Student: The target is a probable glycine cleavage system H protein from the Asgard group: MLTGDGVLKVGEYIIQEGLYYTKTHEWLKVENNKAIVGITDYAQRNLKDLVYVEFINADEEPLDVGSIVKAGSQIAAIESVKATSEVYSPVSGKILEVNRKLESNPELANKEPYGAGYLMVIEPIDLKADIKKLMDDKKYAEFVKEEAASHE

The starting design is a 93-residue minibinder: PPPPGTPAGRRRAHYERELGKVERAVKKIATVMERQLPLIRDKARELIESGKVSAEEIKEIIRESFRDLANAYDRNMAKLERFIDRAVEAKRQ

Predicted complex (target, then binder):
């Protein structure tokens, strides 16, 4: 039974209520018509301890404040000693902020994936259109449940 | 330096972008090693000082830590090698 404390749980995986989610395990929080983006608890648990975060596109070129990105394009690469994972933007827009603390302290994405471990803030071009393509918290919980079951 | 917008200027800019990828990949490998080696050292110390883990278990844990680091090194070295190839090719053009 899920509690009323703002999260959903699927086994050990935490899903924050009120966010939107991608099938590649990114989250999007809408705040003052801005899109805050990060990786989910599911993603950070499967990667294990993170050792490096790069804000790079698919061509391995740096992204920064002012860069224009499209929904579904690569906006970061996150690495643990076990694996590397690309991070894809849930929205099209212009980068307003990059969380440079992750370059020094990548473990923030493990400890607070929905909080201080966020990756960037994007000014969306058409937020409503992009959100229609995303899952809400309840649909993402079902998606994680199915993914977790398929690995047993 | 060649004027930007000329063919020679565009070739130089392309080369400098590819060289930048090499430089960042070298820095990444160094950073990963700098962050991971002290953690492995501290893990070994903690396990030994705890008195709760056998010597054989400690050896296996540390072996796995170095195996994981070597695998991360190999992944990143493979990327660096590809970036070197691209930068060398860009220099020829």
């Amino acid at each position: 039974m899920l509690t009323g404390d703002g999260v959903l749980k699927v086994g050990e995986y935490i899903i924050q209520e009120g966010l939107y989610y991608t099938k590649t395990h990114e989250w999007l929080k809408v705040e003052n018509n801005k899109a805050i983006v990060g990786i989910t608890d599911y993603a950070q648990r499967n990667l294990k301890d993170l050792v490096y975060v790069e804000f790079i596109n698919a061509d391995e070129e740096p992204l920064d404040v002012g860069s224009i990105v499209k929904a579904g394009s690569q906006i970061a690469a996150i690495e643990s000693v076990k694996a590397t994972s690309e991070v894809y933007s849930p929205v099209s827009g212009k980068i307003l902020e990059v969380n440079r603390k992750l370059e020094s302290n990548p473990e923030l994405a493990n400890k607070e994936p929905y909080g201080a471990g966020y990756l960037m803030v994007i000014e969306p071009i058409d937020l409503k259109a992009d959100i229609k393509k995303l899952m809400d918290d309840k649909k993402y919980a079902e998606f994680v449940k199915e993914e977790a079951a398929s690995h047993e | 330096p060649p004027p930007p917008g000329t063919p020679a200027g565009r070739r130089r800019a392309h080369y400098e972008r590819e060289l930048g990828k090499v430089e960042r990949a070298v820095k990444k490998i160094a950073t990963v090693m700098e962050r991971q080696l002290p953690l492995i050292r501290d893990k070994a110390r903690e396990l030994i000082e705890s008195g709760k883990v056998s010597a054989e278990e400690i050896k296996e844990i540390i072996r796995e830590s170095f195996r994981d680091l070597a695998n991360a090194y190999d992944r990143n070295m493979a990327k660096l090698e590809r970036f070197i190839d691209r930068a060398v090719e860009a220099k020829r053009q």

Where do they meet?

Tutor: Two binder helices lie across the target's V51, Y52 and V81. Nearby on the target are the acidic D49, E54 and E79, an acidic loop around E60, and the basic K82. All structures and effects here are computed predictions, untested by experiment. Each mutation is made in the binder and compared with the reference, the best design so far.

Student: True or false: R24K would boost affinity for the target.

Tutor: False; predicted affinity goes down. In the first helix, R24 hydrogen-bonds to the backbone of target E60 and rests against P62. Lysine gives up both for a salt bridge with target E54. The charge is unchanged, so arginine's reach and hydrogen bonding probably matter. The starting design remains the reference.

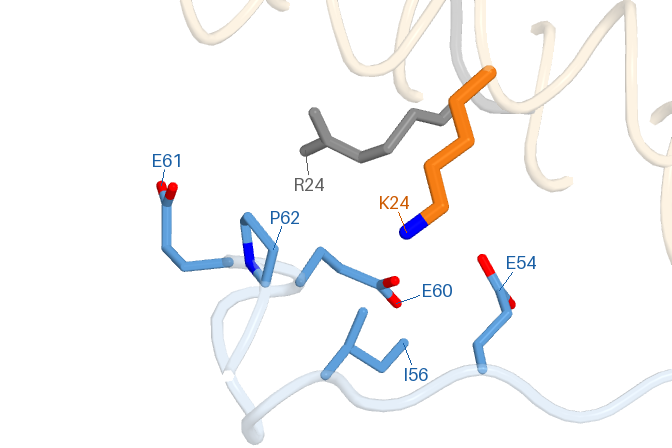
R24K near target E54, E60 and P62, with the old side chain gray, the new one orange and target residues blue. Only one of the repeated predictions is pictured each time, with dashes for its possible hydrogen bonds; the description keeps to bonds found in a majority of the models.

Student: Is K28Y likely to gain or lose affinity?

Tutor: It is predicted to lose affinity. K28, a turn further along, lies against target Y52 and E54 and forms salt bridges with E54 and E79. Tyrosine keeps the packing but has no charge to offer those acids, which may explain the loss. K28 stays.

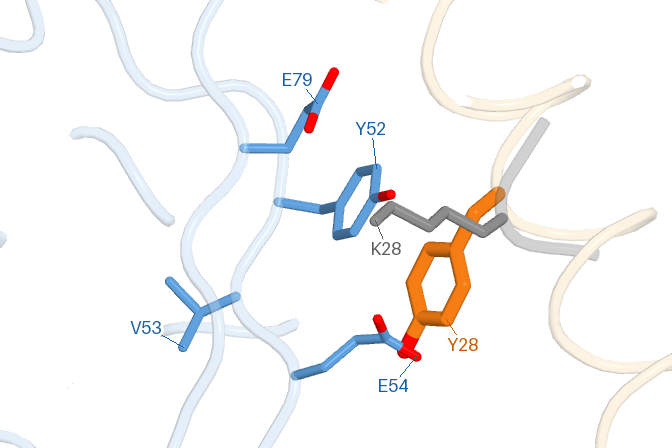
K28Y with target Y52, E54 and E79.

Student: Tell me whether E57K gains or loses affinity.

Tutor: Neither; computed affinity is about the same. Position 57, in the second helix, makes no lasting target contact with either residue. Extra positive charge seems of little use so far from the acids, and E57 is retained.

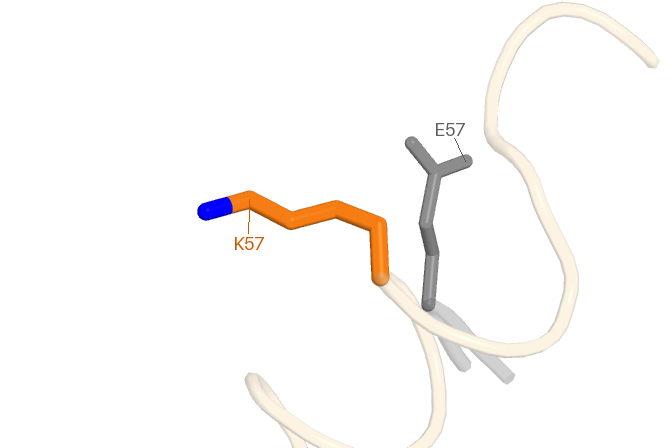
E57K, with no target residue close enough to draw.

Student: How would you characterise the outcome of N76K?

Tutor: Essentially unchanged binding, as modelled. In the second helix, N76 hydrogen-bonds to target E79. Lysine forms a salt bridge there instead, but binder R75 loses its own bridge to E79 and its bond to the target's S80 backbone. The exchange may cancel out, and N76 stays.

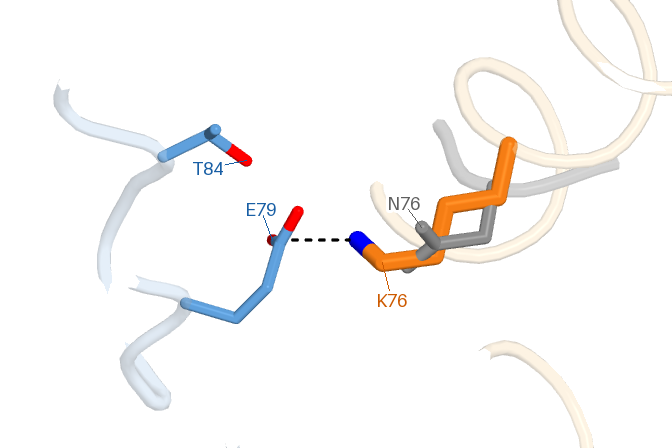
N76K with target E79 and T84.

Student: Could K28G boost affinity?

Tutor: No, it is expected to reduce binding. Glycine loses the salt bridges to target E54 and E79 and only grazes Y52, while binder V32 loses its packing against V51 and Y52. Glycine also tends to destabilise helices. Both replacements at 28 remove the charge, suggesting that it matters, and the lysine is kept.

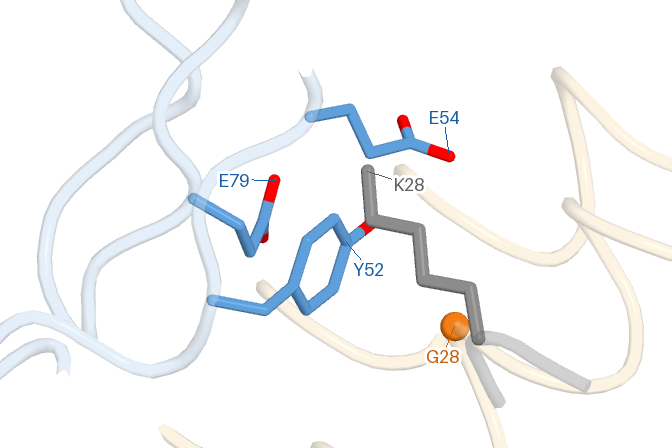
K28G with target Y52, E54 and E79.

Student: What's the verdict on F83Q?

Tutor: Favourable: predicted binding improves. Late in the second helix, F83 sets a nonpolar ring against target E60. Glutamine hydrogen-bonds to that acid, plausibly a better match. Binder K21 also gains a salt bridge with target E61, though some contacts with V51 and V81 drop away. This design becomes the reference.

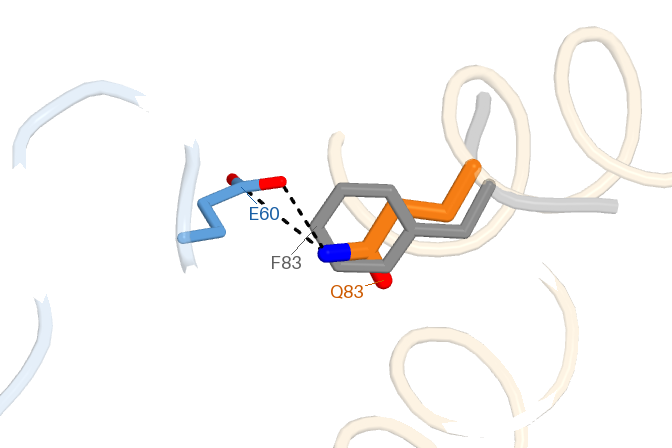
F83Q with target E60.

Student: True or false: Q36M would raise affinity.

Tutor: True, computed affinity goes up. In the reference, Q36 of the first helix touches target V81. Methionine reaches both V81 and V51, and its flexible, nonpolar side chain probably suits those valines better than an amide does. Q36M joins F83Q in the new reference.

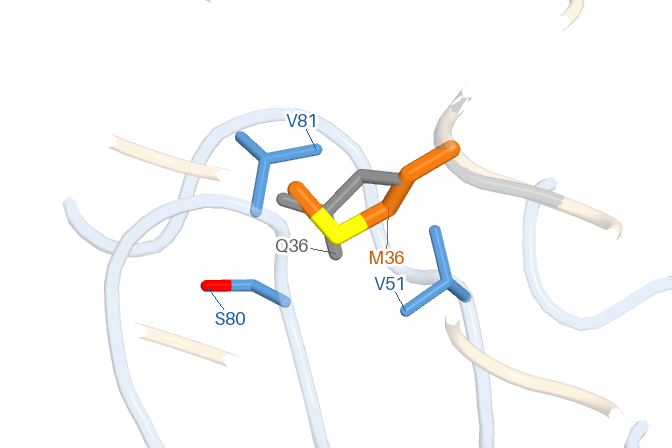
Q36M with target V51, S80 and V81.

Student: Is M36D likely to gain or lose affinity?

Tutor: It is predicted to lose a great deal. The short aspartate hardly reaches target V51 and V81, where methionine fits snugly, and binder R75 loses a hydrogen bond to the target's K82 backbone. Replacing hydrophobic packing with a charge is probably costly here. M36 stays.

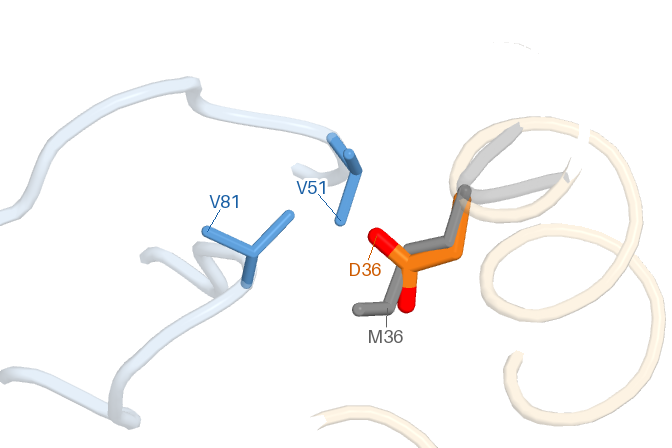
M36D with target V51 and V81.

Student: Does K79N gain or lose affinity?

Tutor: Neither; modelled affinity holds. K79, in the second helix, lies against target E60 and forms a salt bridge with it, whereas asparagine only brushes it. Binder Q83 and R86 also engage E60, which may make this bridge dispensable. The reference keeps K79.

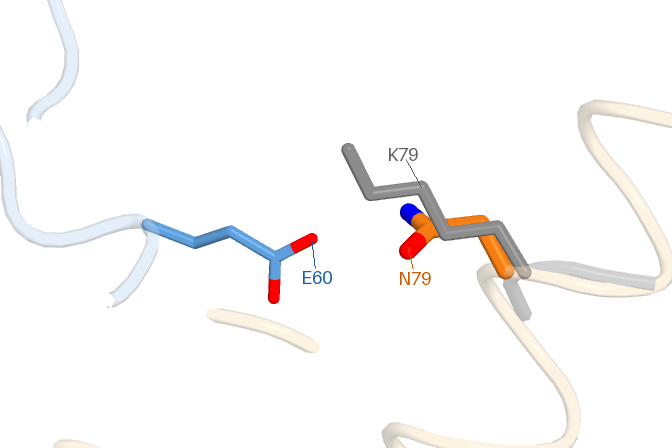
K79N with target E60.

Student: Characterise the outcome of V32I.

Tutor: Predicted binding is about unchanged. V32, in the first helix, nestles against target V51, Y52 and E79, and isoleucine touches the same residues. An extra carbon seems to fit without adding anything useful, so valine remains.

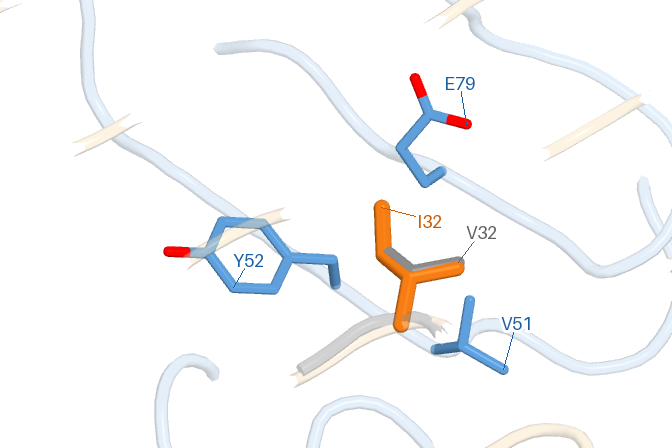
V32I with target V51, Y52 and E79.

Student: Could R86K strengthen binding?

Tutor: No, binding is expected to stay level. In the reference, R86 of the second helix forms a salt bridge with target E60, while lysine makes no persistent contact. That bridge apparently adds little, and the reference is unchanged.

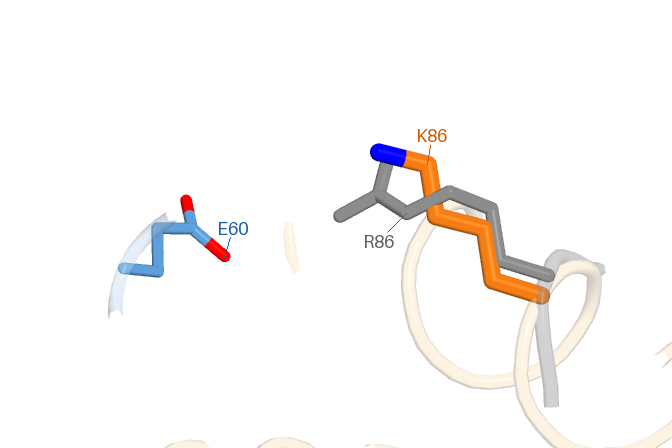
R86K with target E60.

Student: What's the verdict on D68L?

Tutor: Neutral, with similar predicted binding. D68, in the second helix, pairs with target K82. Leucine gives that up and only skims V81, and binder E64 loses its bridge to K82 too. The contacts don't explain why this costs so little. D68 stays.

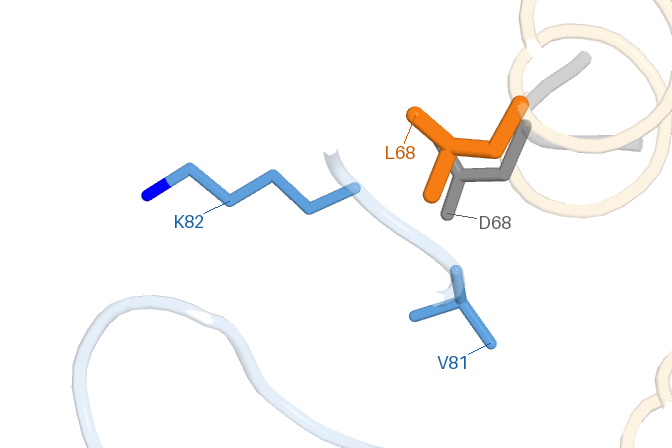
D68L with target V81 and K82.

Student: True or false: R86H would boost affinity.

Tutor: False; computed affinity stays level. Histidine, shorter and mostly uncharged, loses arginine's bridge to target E60 and finds no steady partner. As with lysine, the result suggests a tolerant position. R86 is retained.

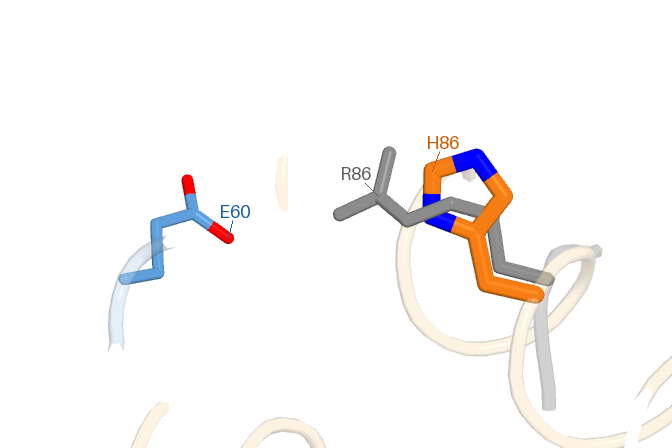
R86H with target E60.

Student: Would you expect L39K to gain or lose affinity?

Tutor: Likely neither; predicted affinity holds. L39, in the first helix, leans on target D49. Lysine keeps that contact, adds a salt bridge with D49 and touches V51. The cost of drawing charged groups out of water may offset the gain, and L39 stays.

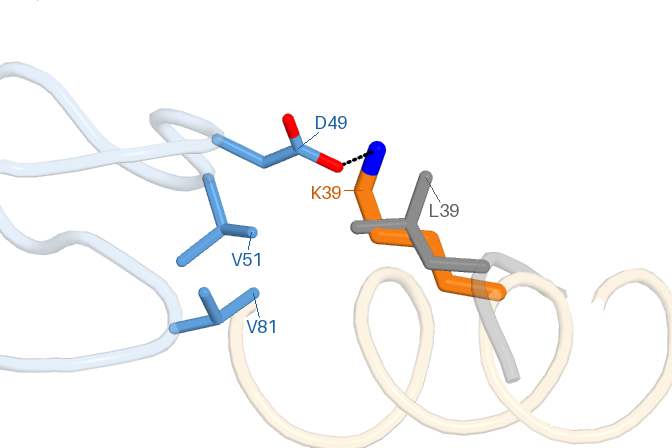
L39K with target D49, V51 and V81.

Student: Tell me whether V32Y gains or loses affinity.

Tutor: It loses heavily in the prediction. Tyrosine keeps valine's contacts with target V51 and E79 and hydrogen-bonds to the S80 backbone, but loses Y52. Binder R35 also lets go of target S104 and P106, and binder L39 of D49. Since isoleucine is tolerated, the ring is probably too bulky and disturbs how the helix sits. V32 is kept.

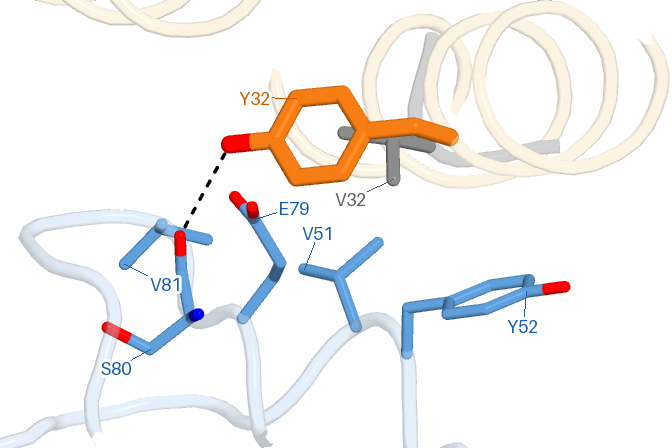
V32Y with target V51, Y52, E79, S80 and V81.

Student: How would you characterise A72E?

Tutor: Severely impaired binding, as modelled. A72, in the second helix, sits just at the edge of contact with target E79. Glutamate presses a like charge against that acid. Binder V32 loses contact with E79, and binder R75 loses its bonds to the target's S80 and K82 backbone. Repulsion and crowding are both plausible causes. A72 stays.

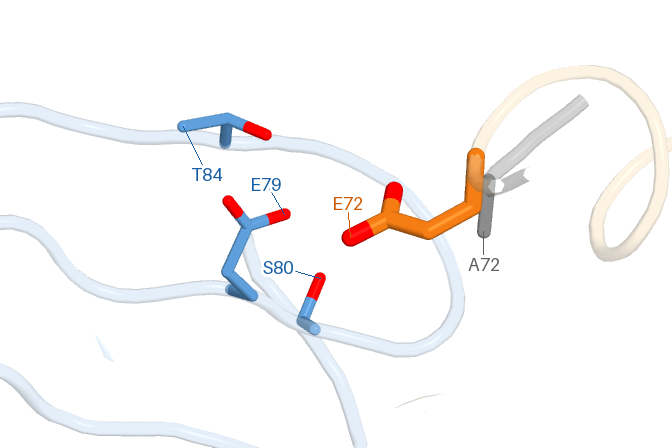
A72E with target E79, S80 and T84.

Student: Which design comes out best overall?

Tutor: The one carrying F83Q and Q36M, predicted to bind far better than the start and with a confidently modelled interface: PPPPGTPAGRRRAHYERELGKVERAVKKIATVMERMLPLIRDKARELIESGKVSAEEIKEIIRESFRDLANAYDRNMAKLERQIDRAVEAKRQ

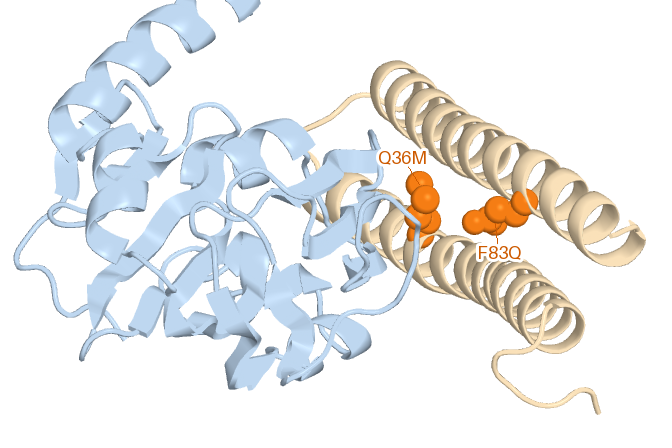
The final complex, with the target pale blue, the binder pale orange and the side chains that differ from the start as orange spheres.

Student: So what does this target want from a binder?

Tutor: The predictions favor compact hydrophobic packing around the target's V51, Y52 and V81, with methionine at binder position 36 and valine or isoleucine at 32. They favor lysine at 28 for target E54 and E79, arginine at 24 for the E60 backbone, and a hydrogen-bonding glutamine at 83 for E60. Binder R35 and R75 also hydrogen-bond to the target's backbone, though neither is varied, so their worth is uncertain.

Adding or removing salt bridges at binder positions 39, 68, 76, 79 and 86, one position at a time, makes little predicted difference. The predictions argue against losing the charge at 28, a large ring at 32, an acid at 36 facing the valines, and replacing the small alanine at 72 with an acid beside target E79.